Client: The target is a bacterial methylated-DNA--[protein]-cysteine S-methyltransferase.

Target sequence: MVSYQRIYRVVRRIPQGRVATYGQVASLAGLAGHARQVGYALHALPDGTIVPWHRVVNAAGRISARATPGGDLVQRLLLEREGIRLDARGRVSLDQVRWKPRARVGAG

Starting nanobody, numbered sequentially along the chain: EVQLVESGGGLVQAGGSLRLSCAASGSISRIIAMGWYRQAPGKQRVVVASITSDGSTYYSNSVKGRFTISRDNAKNTVYLQMNSLKPEDTAVYYCWLMKSPNRYYWGQGTQVTVSS

A model of the two together, with the target as the first chain:
């Protein structure tokens, strides 16, 4: 469960109006190459969580497809409330809304 | 630990109206969203409408302008007002409730039949 807390800490850092991919969250949590762990951690979130899980999308910028009817529309509504546009297939423009948590520090 | 009971379905002529209700009970604090989906015979289930806890709503294109979703927090009840009903609206309508990204509940459904 220590890795779940690292994941939640990263997800809490995603600003309103921005998204991160599962792989990006994994990398920032010290779990590079383990994007599946991000999925498991978000699955384990308790009822009424304040962790902004809706800001996590797949590598194509697509919101999660769920077996439960309406679950993907809730994520869409939450993102749209933050000013993020999604196409009909539930994709965001990653080049426009992807979170860039810090500028790369140059040598020196 | 959450139960959803739909009511208000029935038989109605085209152009008519029905109001569906969905009463939630059990562990219903901190709900993220509620909504409706429907399934017509031989077809896949489709989302009809949803409402988030802060009142944001969504409607599918086939019902926009004819159906209104609303919520009464005091009664823990969500409503679907269905106006200008068409035979294509004939389906079993299911209420659903979302408490977390992976915890959803739904009811047994209520039949809506629209005759021409």
């Amino acid at each position: 469960m220590v890795s779940y807390q690292r994941i939640y800490r990263v997800v809490r850092r995603i600003p309103q109006g921005r998204v991160a991919t599962y792989g990006q969250v994994a990398s920032l949590a010290g779990l590079a190459g383990h994007a599946r762990q991000v999925g498991y951690a978000l699955h384990a979130l308790p009822d009424g969580t304040i962790v902004p899980w809706h800001r996590v999308v797949n590598a194509a910028g697509r919101i999660s497809a769920r077996a439960t009817p309406g679950g993907d529309l809730v994520q869409r509504l939450l993102l749209e409330r933050e000013g993020i546009r999604l196409d009909a297939r539930g994709r965001v423009s990653l080049d426009q809304v992807r979170w860039k948590p810090r500028a790369r520090v140059g040598a020196g | 630990e959450v139960q959803l009971v739909e009511s208000g379905g029935g038989l109605v002529q085209a152009g008519g109206s029905l109001r569906l209700s969905c009463a939630a009970s059990g562990s219903i604090s901190r709900i993220i969203a509620m909504g409706w989906y429907r399934q017509a015979p031989g077809k896949q289930r489709v989302v009809v409408a949803s409402i988030t806890s802060d009142g944001s709503t969504y409607y599918s294109n086939s019902v926009k302008g004819r159906f209104t979703i609303s919520r009464d927090n005091a009664k823990n009840t969500v409503y679907l007002q269905m106006n200008s009903l068409k035979p294509e609206d004939t389906a079993v309508y299911y209420c659903w409730l979302m408490k977390s990204p992976n915890r959803y509940y739904w009811g047994q459904g209520t039949q809506v039949t629209v005759s021409s």

Consultant: All the structures and binding outcomes here are computed predictions, and none is measured.

Client: What does I32V+T57V do to the starting nanobody?

Consultant: It makes neither a better nor a poorer predicted binder, so the starting design remains the current lead. In CDR1, I32 only grazes the target's W53 and V74, and valine does likewise while also brushing L78. CDR2 position 57 skims the target's L77 with either side chain. The binder's D54 gains a backbone hydrogen bond to the target's R81, but both substitutions seem too peripheral to matter much.

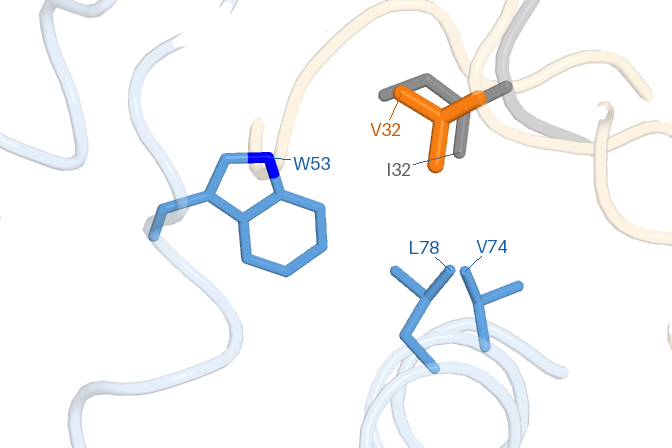
I32V beside the target's W53, V74 and L78, with the old side chain gray, the new one orange and target residues blue. These views use one predicted model apiece and draw its polar contacts as dashes; the text goes by what most predictions agree on, which may be fewer bonds.

Client: What about Y58F in CDR2?

Consultant: Predicted binding is essentially unchanged, and Y58 stays. Both rings lie against the target's helical L73 and L77. Phenylalanine is tyrosine without the hydroxyl, so that group apparently adds little on this nonpolar patch.

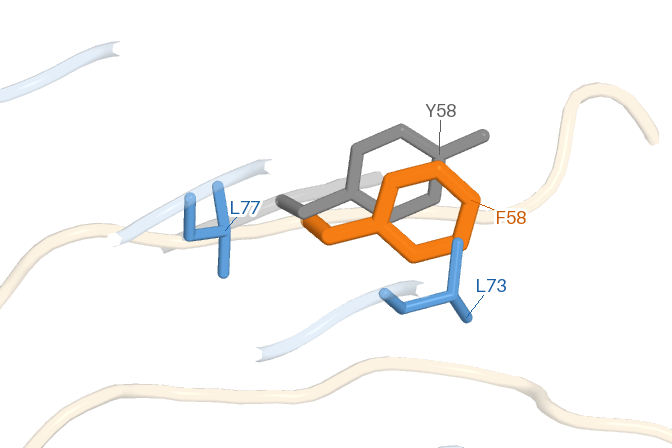
Y58F with the target's L73 and L77.

Client: And S56D+Y58W, both in CDR2?

Consultant: This mutant is a better predicted binder and becomes the current lead. S56 has only glancing contact with the target's L77 and R81, whereas the negatively charged D56 settles against R81 and forms a salt bridge. W58 covers the same target leucines as tyrosine, L73 and L77, with a larger ring system. The charge pair is an appealing explanation, but either substitution could contribute.

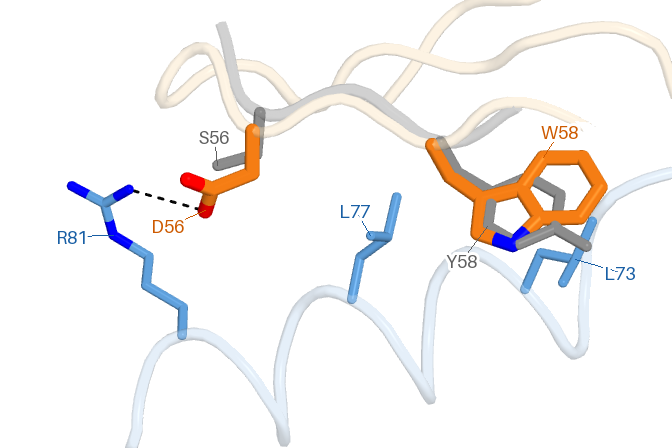
S56D+Y58W with the target's L73, L77 and R81.

Client: How does R30S+P101A fare?

Consultant: It is a far poorer predicted binder and is discarded. In the current lead, R30 of CDR1 rests on the target's loop residue G48 and hydrogen-bonds to its backbone, while P101 of CDR3 sits against the target's W53. The mutant cannot be placed reliably, so its contacts are unknown. Serine lacks arginine's reach and alanine lacks proline's rigid ring, and either loss might be responsible.

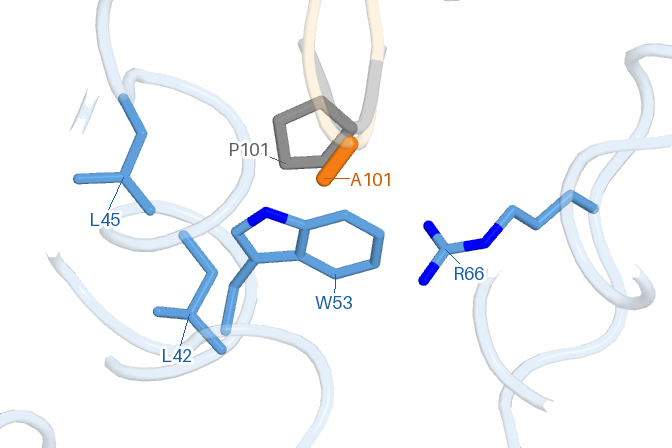
P101A with the target's L42, L45, W53 and R66.

Client: What happens with Y104H in CDR3?

Consultant: The result is a better predicted binder, which takes over as the current lead. Y104 leans on the target's T68 and G71. Histidine keeps the T68 contact and adds a hydrogen bond to it, although the binder's framework V47 loses contact with the target's P69. A smaller polar side chain may suit this loop's threonine better.

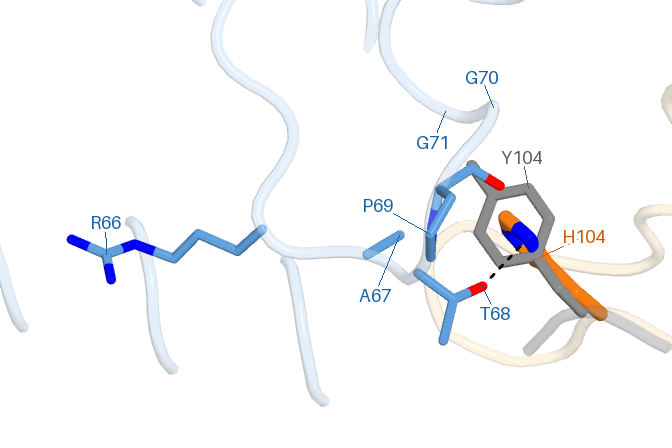
Y104H beside the target's stretch from R66 to G71, including T68.

Client: What is the effect of D54N+W58V?

Consultant: The mutant is a comparable predicted binder, so neither substitution is kept. N54 still touches the target's R81 but, being neutral, gives up the salt bridge. V58 still reaches the target's L73 and L77. Unless the effects offset each other, this suggests that position 54 needs no charge with the binder's D56 present, and that position 58 needs no aromatic ring.

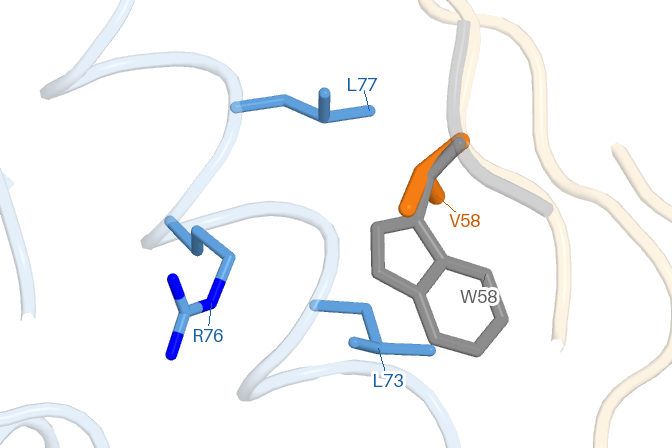
W58V with the target's L73, R76 and L77.

Client: And R103E+H104N in CDR3?

Consultant: That gives a much poorer predicted binder, and the current lead stands. R103 forms a salt bridge with the target's D47, and H104 hydrogen-bonds to the target's T68. No dependable binding arrangement emerges for the mutant. Glutamate would put a negative charge near D47, so repulsion is plausible, but the asparagine could share the blame.

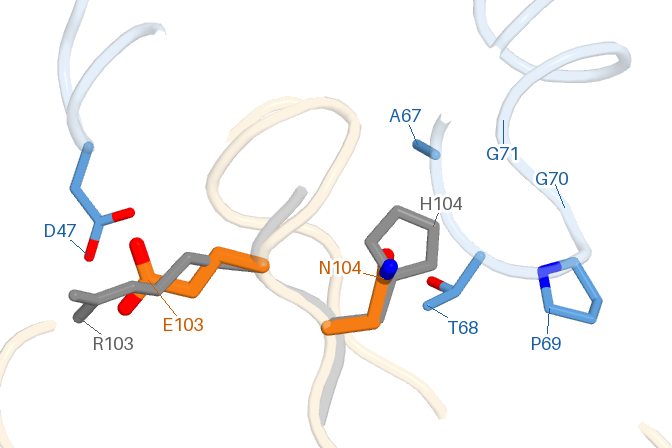
R103E+H104N overlaid on the current lead's pose, with the target's D47 and A67 through G71.

Client: What does D54Y do by itself?

Consultant: It yields a better predicted binder and is carried forward. Tyrosine surrenders the salt bridge to the target's R81 but stays against that residue and extends to L78. Elsewhere, the binder's K99 loses its salt bridge with the target's D47. The improvement despite these losses suggests that a ring spanning the leucine and arginine is worth more here than an acid.

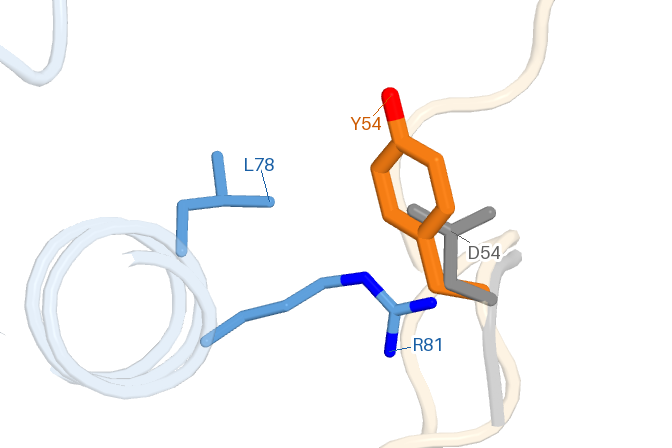
D54Y with the target's L78 and R81.

Client: How about S100G+P101K in CDR3?

Consultant: This one is a poorer predicted binder and is dropped. S100 skirts the target's L45, P46 and D47, while glycine merely brushes W53. Lysine keeps proline's contact with the target's W53 and trades L45 for L42. The binder gains hydrogen bonds from K99 to the target's G48 and from N102 to H43, but its D56 loses close contact with R81. A more flexible loop, or a charge among nonpolar residues, may outweigh the gains.

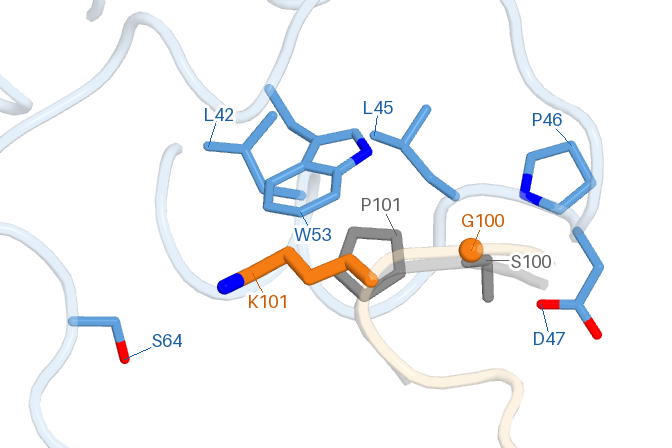
S100G+P101K with the target's L42, L45, P46, D47, W53 and S64.

Client: And P101Y alone?

Consultant: As a predicted binder it is on a par with the current lead, which keeps P101. Tyrosine exchanges the target's L45 for L42, H43 and R66 while retaining W53. The binder's W96 gains a hydrogen bond to the target's P69 backbone, S100 bonds to D47 and M98 meets G71, though V47 leaves the target's L73. Proline appears replaceable, but the contacts don't explain why the broader footprint brings no gain.

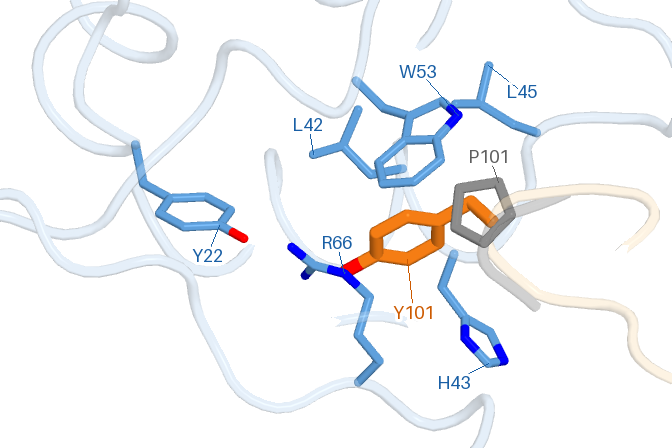
P101Y with the target's Y22, L42, H43, L45, W53 and R66.

Client: What comes of R103I?

Consultant: It is no better or poorer as a predicted binder, and R103 stays. Isoleucine lies against the target's P46 and D47 but cannot form arginine's salt bridge. The binder's K99 regains its own bridge to D47, which may compensate. This position therefore seems to tolerate losing its positive charge, at least with that lysine nearby.

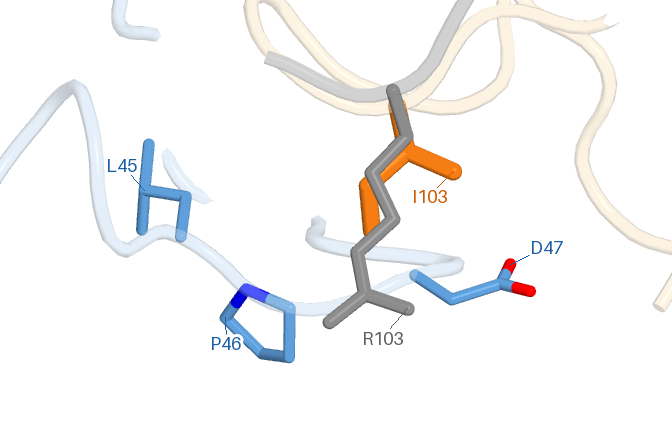
R103I with the target's L45, P46 and D47.

Client: What about S50A+S100R?

Consultant: Predicted binding holds about level, so the pair is left behind. CDR2 position 50 hardly reaches the target's L73 as serine or alanine. R100 replaces serine's faint contacts with a salt bridge to the target's D47 and a hydrogen bond to the L45 backbone. The binder's M98 picks up the target's G71, but its R103 loses close contact with D47. The arginines may simply compete for the same acid.

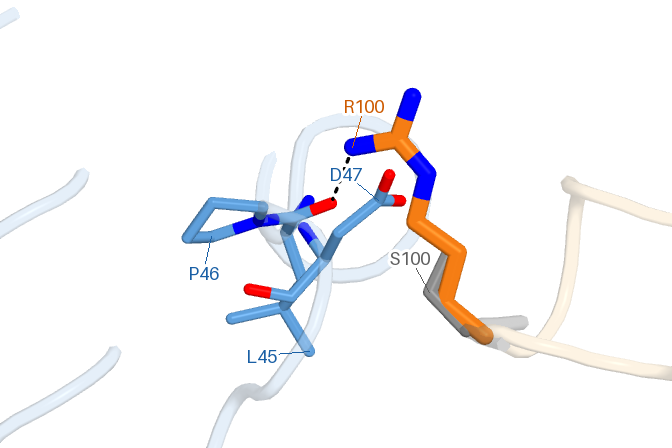
S100R with the target's L45, P46 and D47.

Client: How does T52I+H104S turn out?

Consultant: It is a better predicted binder, and both substitutions enter the current lead. In CDR2, isoleucine keeps threonine's contact with the target's L77 and offers it a wholly nonpolar surface. In this comparison H104 only grazes the target's T68 and G71, and serine grazes T68 and P69. The binder's W96 now rests on P69 and hydrogen-bonds to its backbone, while M98 reaches G71. A smaller residue at 104 may let CDR3 settle closer, though its share cannot be separated from the isoleucine's.

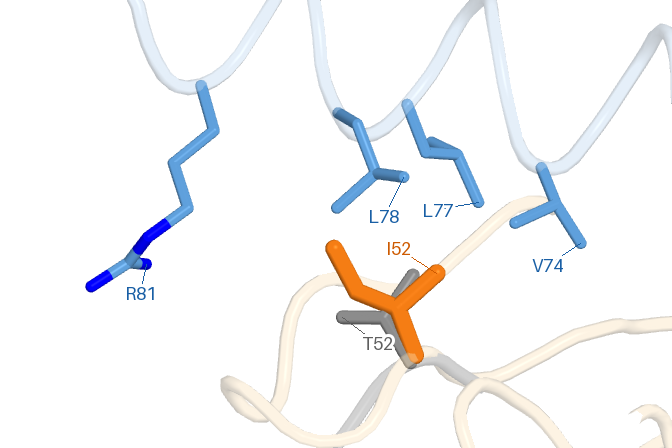
T52I with the target's V74, L77, L78 and R81.

Client: And Y54F?

Consultant: The two are similar predicted binders, so Y54 is retained. Phenylalanine meets the target's L78 and R81 just as tyrosine does, implying that the ring does the work and the hydroxyl is dispensable.

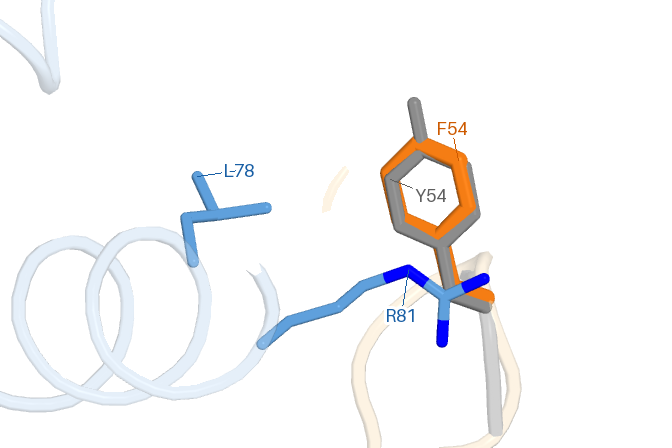
Y54F with the target's L78 and R81.

Client: What does P101L+N102S do in CDR3?

Consultant: It produces a better predicted binder, which becomes the current lead. P101 contacts the target's L45 and W53 and has a backbone hydrogen bond to T68. Leucine instead nestles among L42, W53 and A65, a nonpolar setting that should suit it. S102 preserves asparagine's contact with the target's H43 and the hydrogen bond to its backbone. The binder's R103 loses close contact with the target's D47. Leucine's fit may explain the gain, but the shorter serine could help too.

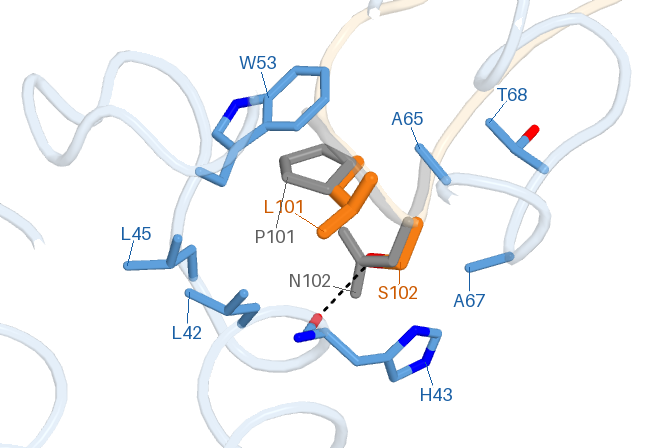
P101L+N102S with the target's L42, H43, L45, W53, A65, A67 and T68.

Client: And Y54A+S104F?

Consultant: The mutant is a poorer predicted binder and is not adopted. A54 keeps the target's R81 but no longer reaches L78. S104 hydrogen-bonds to the target's T68 in the current lead, whereas phenylalanine can only lean on it. The binder's W96 loses both its contact and its hydrogen bond with the target's P69, and M98 loses T68, although V47 regains P69. Losing a ring at 54 and adding bulk at 104 could each hurt.

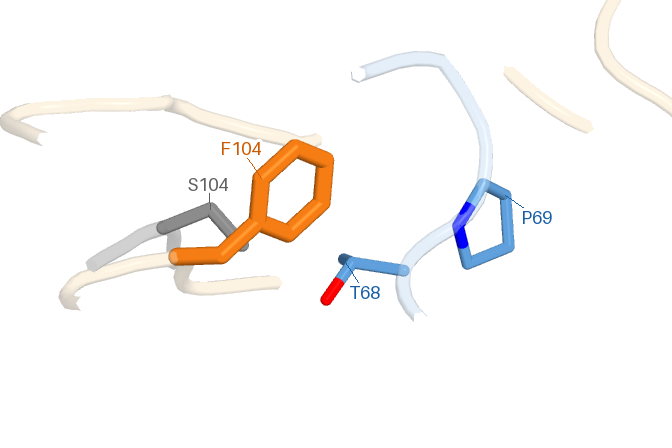
S104F with the target's T68 and P69.

Client: Which design is best overall?

Consultant: The one carrying T52I+D54Y+S56D+Y58W+P101L+N102S+Y104S. It is a far better predicted binder than the starting nanobody, and its interface is modelled with confidence.

Final sequence: EVQLVESGGGLVQAGGSLRLSCAASGSISRIIAMGWYRQAPGKQRVVVASIISYGDTWYSNSVKGRFTISRDNAKNTVYLQMNSLKPEDTAVYYCWLMKSLSRSYWGQGTQVTVSS

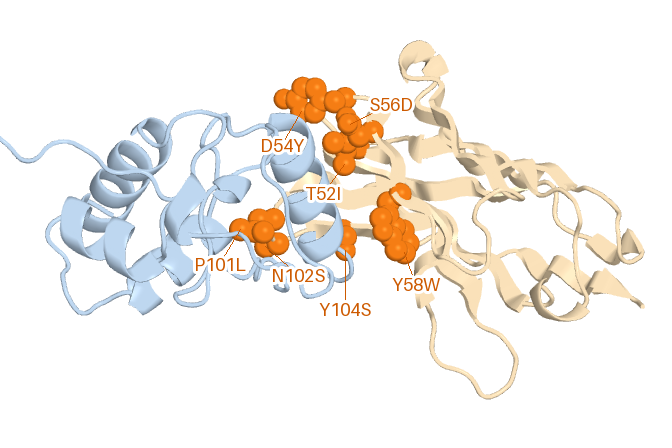
The whole final complex, with the target pale blue, the binder pale orange and the side chains that differ from the start as orange spheres.

Client: What does this target want from a binder?

Consultant: The predictions favor nonpolar cover for the target's helical L73, V74, L77 and L78, supplied by the binder's A33, V47, I52, Y54, W58, W96 and M98. Position 54 does best with an aromatic ring across the target's L78 and R81, with D56 alongside to pair with that arginine. Position 58 appears to accept hydrophobic side chains of varied size.

In CDR3, they favor leucine at 101 against the target's L42, W53 and A65, together with serine at 102 bonding to the H43 backbone. Position 104 suits a modest polar residue, serine or histidine, that can hydrogen-bond to the target's T68. The target's D47 is served by the binder's K99 and R103, and further positive charge shows no benefit. The binder's R30, bonded to the target's G48 backbone, is prudent to keep.

The predictions disfavor R30S+P101A and R103E+H104N most strongly, followed by S100G+P101K and Y54A+S104F. These come only as pairs, so the individual cautions are inferences: avoid an acid facing the target's D47, a floppy or charged CDR3 tip by its W53, a tiny side chain at binder position 54 and a bulky nonpolar ring at 104.